The target was a DUF3606 domain-containing protein from Sphaerotilaceae.

Target sequence: MTPDIPPPAPDETIDVHDDAALQRWAEHFGVTPSQIEEAVQAAGPQVRDVQSHLLDQGASAGAG

Starting antibody Fv, numbered sequentially along each chain: VH: DVQLVESGGGLVQPGGSLRLSCTVSGISVSSYPMTWVRQAPGKGLEYIGYINTGGGTGYADSVKGRFTISKDTSKNTVYLQMNSLRAEDTAVYYCARLELGDDALELWGQGTLVTVSS VL: DIQMTQSPSTLSASVGDRVTITCQSSQNITGPIVLSWYQQKPGKAPKLLIYWTSYLQSGVPSRFSGSGSGTEFTLTISSLQPDDFATYYCAGLDLFGFWTFGQGTKLEIK

Computed backbone of the complex, before any changes:
Amino acid sequence: MTPDIPPPAPDETIDVHDDAALQRWAEHFGVTPSQIEEAVQAAGPQVRDVQSHLLDQGASAGAG
Amino acid sequence: DVQLVESGGGLVQPGGSLRLSCTVSGISVSSYPMTWVRQAPGKGLEYIGYINTGGGTGYADSVKGRFTISKDTSKNTVYLQMNSLRAEDTAVYYCARLELGDDALELWGQGTLVTVSS
Amino acid sequence: DIQMTQSPSTLSASVGDRVTITCQSSQNITGPIVLSWYQQKPGKAPKLLIYWTSYLQSGVPSRFSGSGSGTEFTLTISSLQPDDFATYYCAGLDLFGFWTFGQGTKLEIK
């Protein structure tokens, strides 16, 4: 049995100063590294807060 | 103490319209995304749509174009306007609050029944 | 869109049993799925049990646990109690605010 990639922990933090980590998180969320940086600045570095920010922003973008 | 209360359900003819309300107490409706979920009798849960903190909305394909979600922050209420109702829209309609950070529907109302029948 | 498929649809079990319910998601959605589990009793609204795949909601007994990754997720009740006979739903939330519920698993007394 090949293990699946585990979901990230909600209290895990994103280090935007680590370019490799930033790229992995951008790929994980399906957004750009700049969007991850903006989310961390707006909501803090915890994965749960970044995800909630992206979710609430994505819903606004879909209103049109 | 936070509470969601749905109202406005009832009997309506096919092709008719009905507006449901979700009245929120204990928190501001502008601070949380709100979601509508329905459940046909004896069936499972079905996502209907949402309204985010900024007022953006999204809808499931089954209701897109017929249902509209809005909110009135002065009344602390979220609305579901249902038009062109069909028999398959018969269900209990729940509003639920998305808990940001947990990204789950932590708080639900009691539901309001909509019956679409001739 | 994410699709969520639960198995089994109905499960008969006795008090004290260990039960497992499985939820499988489709793989045609970009971005992460946040997965949660809900319990619903007849005539009541659903109640959140598990969020972020494996985190227990406050007030939920520790006999409930969630696990999984990728496309396969499980809810386990380690020792079934009379209060646990209910219908269980998994649900996925994508970054566009779209929810997809599994079709439900009815847990019945044997």

All structures and binding effects described here came from computational predictions of the complex, not from measurements.

## Variant 1: three loops

When heavy-chain T53K+G101M and light-chain G31N were modeled together, the complex was destabilized relative to the starting design, which remained the template (the best design so far). Heavy-chain Thr53 had hydrogen-bonded to target Asp56 through both side chain and backbone, and heavy-chain Gly101 had made a backbone hydrogen bond to target Ser52. Light-chain Gly31 had only grazed target His28 and Phe29. The variant had no reliable placement on the target. Losing the threonine hydroxyl or crowding the glycine site could have hurt, but the three effects could not be separated.

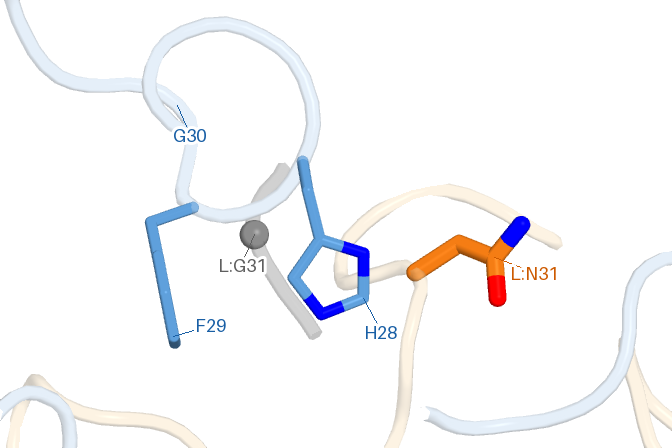
Light-chain G31N, overlaid on the earlier pose near target His28, Phe29 and Gly30, with the old side chain gray, the new one orange and target residues blue. Dashes in these pictures mark polar contacts in a single prediction; the text follows the consensus of the predictions, so the two can differ.

## Variant 2: heavy-chain Asp103

Heavy-chain D103G left the binder's predicted potency about the same, and the template was kept. Asp103, in CDR-H3, had hydrogen-bonded to target Gln51 and Ser52, whereas glycine only brushed Gln51. The pose shifted and a few other contacts disappeared, but heavy-chain Leu100 gained a backbone hydrogen bond to target Gln51 and packing against Leu55 and Asp56. The aspartate's bonds therefore appeared replaceable.

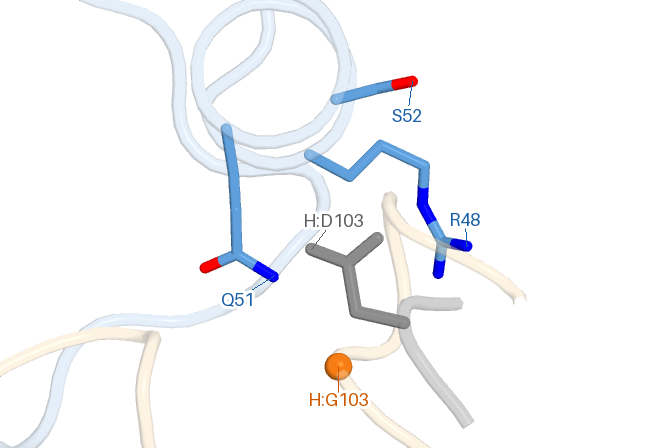
Heavy-chain D103G beside target Arg48, Gln51 and Ser52.

## Variant 3: light-chain Trp52 and Leu95

The light-chain W52Y+L95I variant was predicted to be a worse binder than the template. Trp52, in CDR-L2, had packed against target Pro8, Pro10, Val47, Arg48 and Gln51. Leu95, in CDR-L3, had rested on target Phe29, Leu54 and Leu55. Both substitutions were conservative, yet no dependable pose emerged, suggesting that shape mattered at one or both sites.

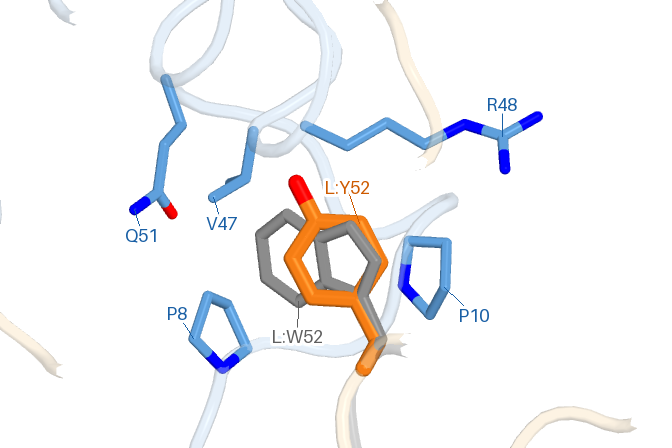
Light-chain W52Y among target Pro8, Pro10, Val47, Arg48 and Gln51.

## Variant 4: heavy-chain Gly101 and Asp102

Modeling heavy-chain G101H+D102F destabilized the complex. Asp102 had formed a salt bridge with target Arg48, which phenylalanine cannot make, and histidine added bulk where Gly101 had approached target Ser52. Either could explain the loss, but the pose was too uncertain to tell.

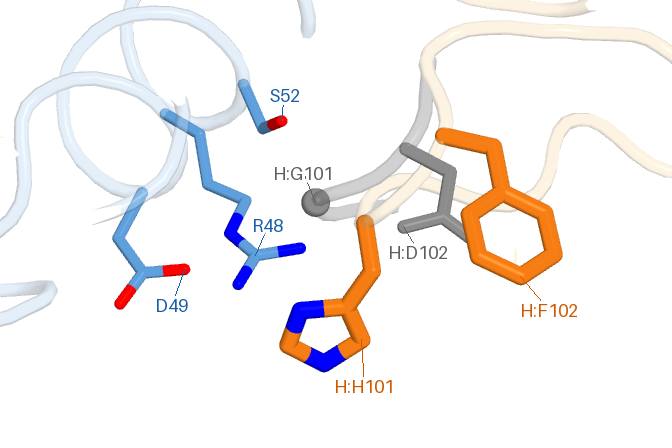
Heavy-chain G101H+D102F near target Arg48, Asp49 and Ser52.

## Variant 5: heavy-chain Gly58 and Leu100, light-chain Ile33

Heavy-chain G58N+L100F with light-chain I33L raised predicted potency, and this variant became the template. Leu100 had packed on target Ser52 alone, while the broader phenylalanine covered both Ser52 and Asp56 along the helix. Heavy-chain Asn52 also gained packing on target Asp56. The other two positions made no consistent target contact before or after. L100F thus offered the most direct explanation, although it was not tested alone.

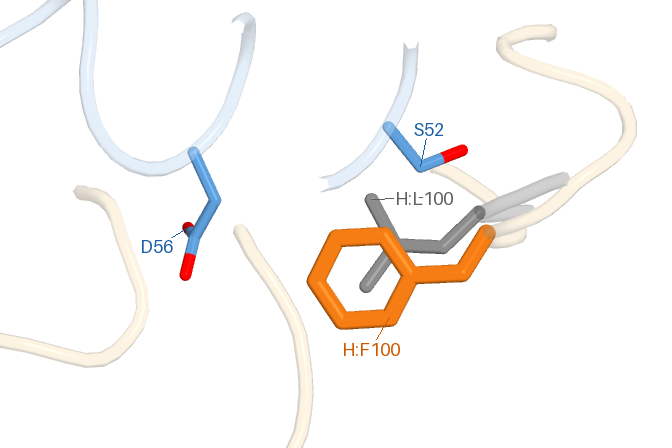
Heavy-chain L100F against target Ser52 and Asp56.

## Variant 6: heavy-chain Asp103

The heavy-chain D103L variant was computed to bind better than the template and replaced it. Leucine gave up the aspartate's hydrogen bonds to target Gln51 and Ser52 and packed against both residues. Heavy-chain Tyr50 also gained packing on target Leu55. Burying a carboxylate costs hydration that hydrogen bonds may not repay. That would fit glycine breaking even here and leucine, which supplied uncharged packing, coming out ahead.

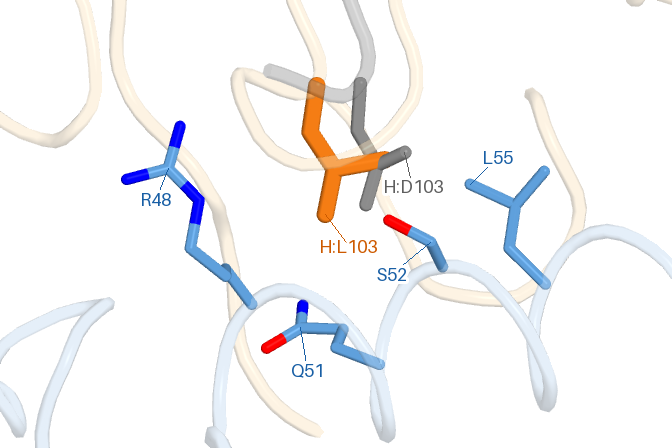
Heavy-chain D103L near target Arg48, Gln51, Ser52 and Leu55.

## Variant 7: heavy-chain Gly56 and light-chain Gly31

When heavy-chain G56D and light-chain G31Y were modeled, the complex was stabilized, and both were carried forward. Where Gly31 in CDR-L1 had hardly met the target, tyrosine packed against target Pro8, Trp25, His28 and Val47 and hydrogen-bonded to Glu12 and the Ala9 backbone. A ring bearing a hydroxyl seemed well suited to this mixed surface between the target's N-terminal loop and its helices. Heavy-chain Gly56 had skimmed target Ala59 and Ser60, and its replacement made no lasting contact. The contacts pointed to the tyrosine, though the pair left that unproven.

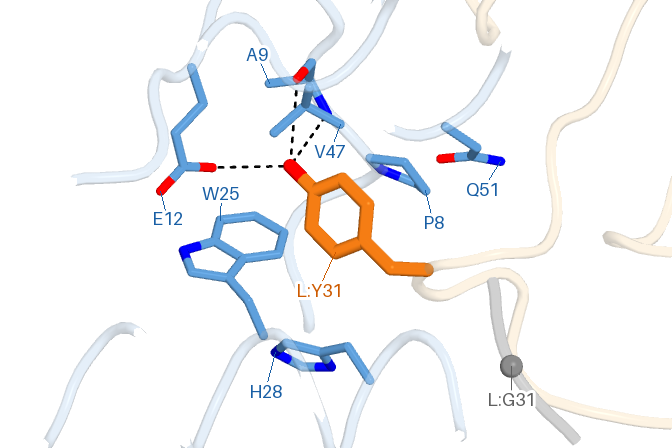
Light-chain G31Y, with the old binder overlaid on the new pose, among target Pro8, Ala9, Glu12, Trp25, His28, Val47 and Gln51.

## Variant 8: light-chain Trp52

Light-chain W52S made the binder far less potent in the prediction. In this template, the indole spanned target Pro8, Ala9 and Pro10 in the loop and Val47 and Arg48 in the helix. Serine could cover little of that surface, which probably explained why no credible pose was found.

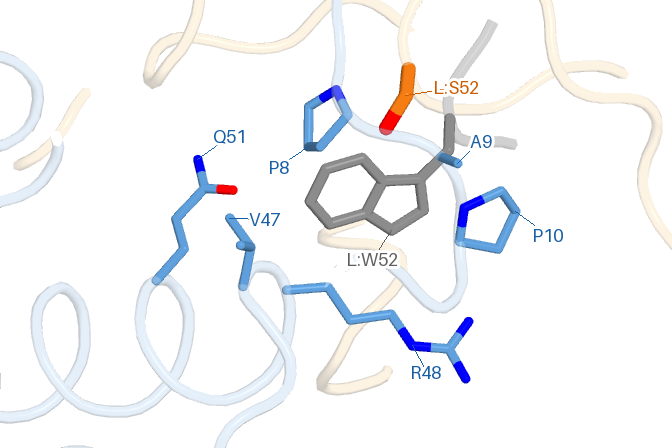
Light-chain W52S near target Pro8, Ala9, Pro10, Val47, Arg48 and Gln51.

## Variant 9: heavy-chain Asp56

The heavy-chain D56S variant was predicted to bind about as well as the template, which stayed unchanged. Neither side chain at this CDR-H2 position held a contact with the target. The aspartate's charge thus seemed unimportant, supporting light-chain Tyr31 as the main source of the gain in variant 7.

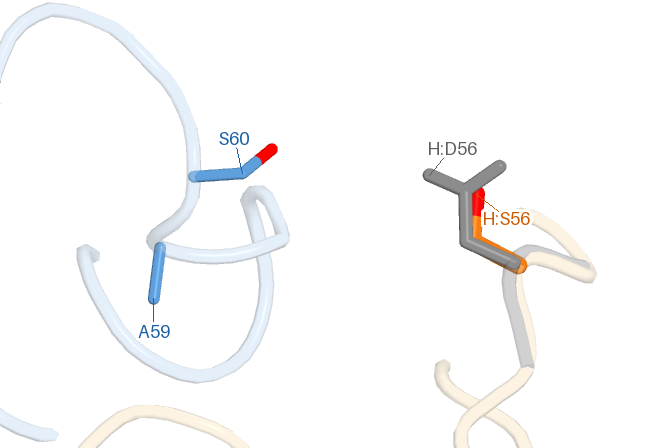
Heavy-chain D56S near target Ala59 and Ser60.

## Variant 10: light-chain Tyr55, Asp94 and Gly97

With light-chain Y55G+D94F+G97M, the modeled complex was strongly destabilized. Tyr55 had packed on target Pro10, while Asp94 and Gly97 lay just within reach of target Leu55. The variant could not be placed with confidence. Removing a ring from the proline and adding bulk to CDR-L3 were both plausible causes.

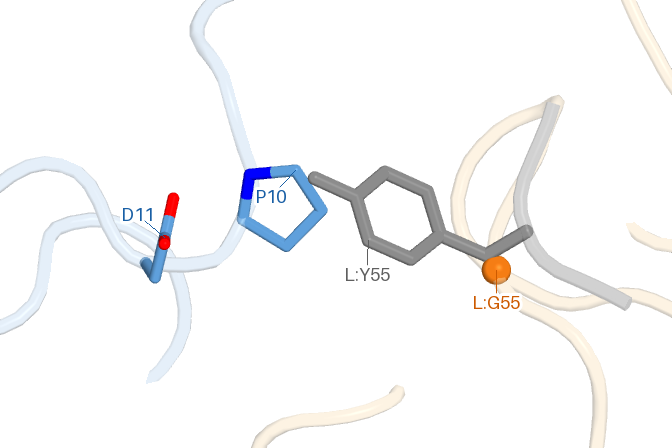
Light-chain Y55G beside target Pro10 and Asp11.

## Variant 11: heavy-chain Leu103

Heavy-chain L103H sharply reduced predicted potency. Like leucine, histidine packed on target Gln51, and it added hydrogen bonds to Ser52 and the Arg48 backbone. However, the salt bridge from heavy-chain Asp102 to target Arg48 disappeared, as did the packing of light-chain Trp52 on target Val47. The rigid, polar ring apparently made its bonds at the expense of more valuable neighboring contacts.

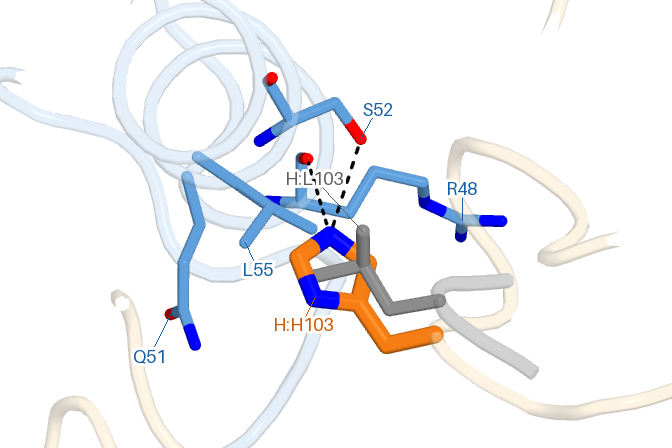
Heavy-chain L103H near target Arg48, Gln51, Ser52 and Leu55.

## Variant 12: heavy-chain Tyr50

The heavy-chain Y50E variant was expected to bind roughly as well as the template and was not adopted. Tyr50, in CDR-H2, had packed on target Leu55 and hydrogen-bonded to its backbone, while glutamate kept neither contact. The contacts did not explain why this cost so little.

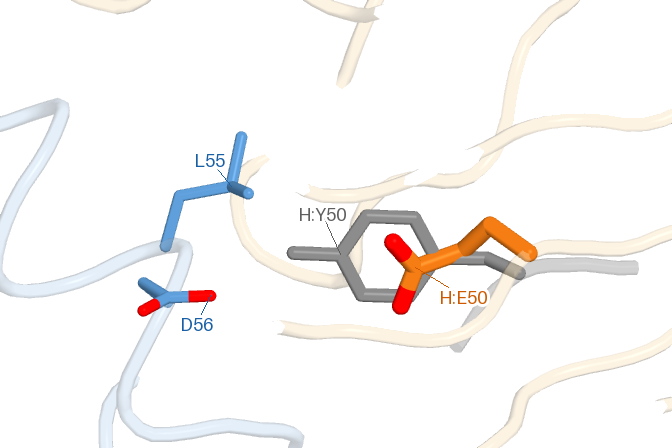
Heavy-chain Y50E near target Leu55 and Asp56.

## Variant 13: heavy-chain Leu103 and light-chain Leu95

When heavy-chain L103F and light-chain L95H were modeled, the complex was greatly destabilized. The first leucine had packed on target Gln51 and Ser52, the second on target Phe29, Leu54 and Leu55, and no trustworthy pose remained. Phenylalanine may have been too bulky, echoing histidine at heavy-chain position 103, or the new histidine too polar for its hydrophobic patch.

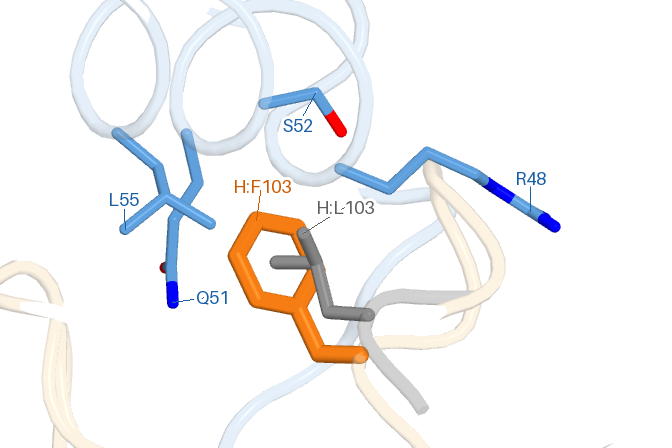
Heavy-chain L103F near target Arg48, Gln51, Ser52 and Leu55.

## Variant 14: light-chain Trp52

Light-chain W52Y, this time alone, rendered the binder much less potent by prediction. The tryptophan had bridged target Pro8 through Pro10 to Val47 and Arg48, and with tyrosine the pose was again unresolved. Together with the serine result, this suggested that the site needed the indole's full breadth and that aromaticity alone was insufficient.

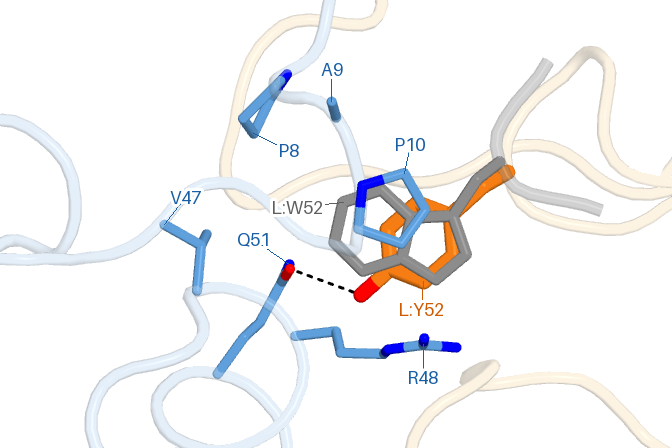
Light-chain W52Y among target Pro8, Ala9, Pro10, Val47, Arg48 and Gln51.

## Variant 15: light-chain Leu33 and Leu95

The light-chain L33N+L95I variant was a worse predicted binder than the template. Isoleucine kept the leucine's packing on target Leu54 and Leu55 but lost Phe29, perhaps because it branches closer to the backbone. Position 33 only grazed target Pro8 and Gln51 with either residue, although nearby light-chain Ile29 lost its packing on target Pro8. Either substitution could have contributed.

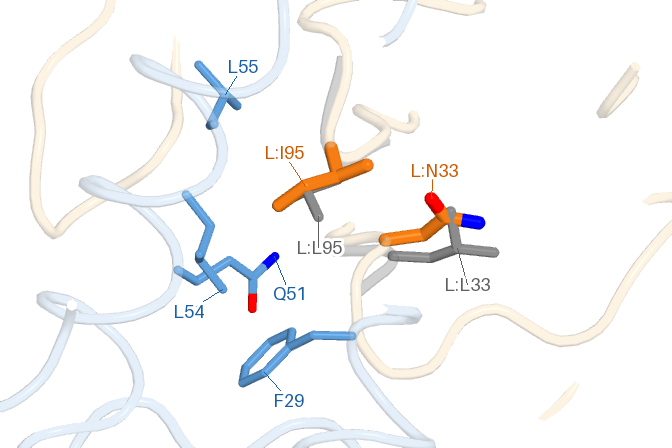
Light-chain L33N+L95I near target Phe29, Gln51, Leu54 and Leu55.

## The resulting design

The best design was variant 7, carrying heavy-chain G56D+G58N+L100F+D103L and light-chain G31Y+I33L. It was predicted to bind far better than the starting design, with moderate confidence in the modeled interface.

Final sequence: VH: DVQLVESGGGLVQPGGSLRLSCTVSGISVSSYPMTWVRQAPGKGLEYIGYINTGGDTNYADSVKGRFTISKDTSKNTVYLQMNSLRAEDTAVYYCARLEFGDLALELWGQGTLVTVSS VL: DIQMTQSPSTLSASVGDRVTITCQSSQNITYPLVLSWYQQKPGKAPKLLIYWTSYLQSGVPSRFSGSGSGTEFTLTISSLQPDDFATYYCAGLDLFGFWTFGQGTKLEIK

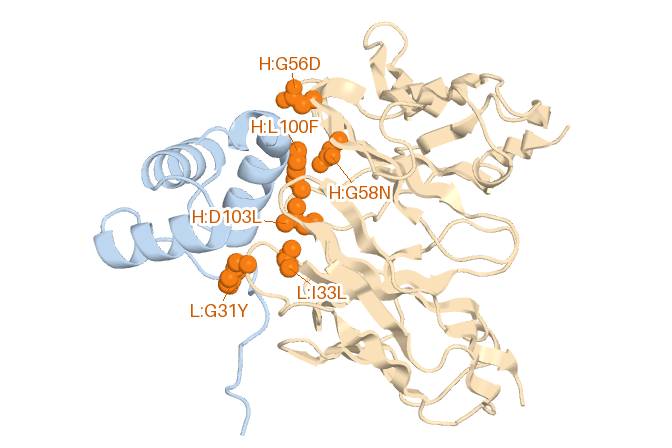
The whole final complex, with the target pale blue, the binder pale orange and side chains that differ from the start as orange spheres.

## What the target wanted

On the light chain, the predictions favored large aromatics between the target's proline-rich loop and its helices: tryptophan at 52 and tyrosine, with its added hydrogen bonds, at 31. Leucine at 95 appeared to suit target Phe29, Leu54 and Leu55, though it was only changed in combinations.

On the heavy chain, they favored nonpolar packing along the target helix from Gln51 to Asp56, with leucine at 103 and probably phenylalanine at 100. Thr53, Gly101 and Asp102 supplied polar contacts to target Asp56, Ser52 and Arg48, respectively, and seemed worth keeping, also on evidence from combined substitutions. Heavy-chain positions 50 and 56 tolerated the changes tried.

The predictions argued most clearly against shrinking light-chain Trp52 or placing histidine at heavy-chain 103, and more tentatively against adding bulk at heavy-chain 101 or removing the salt bridge to target Arg48.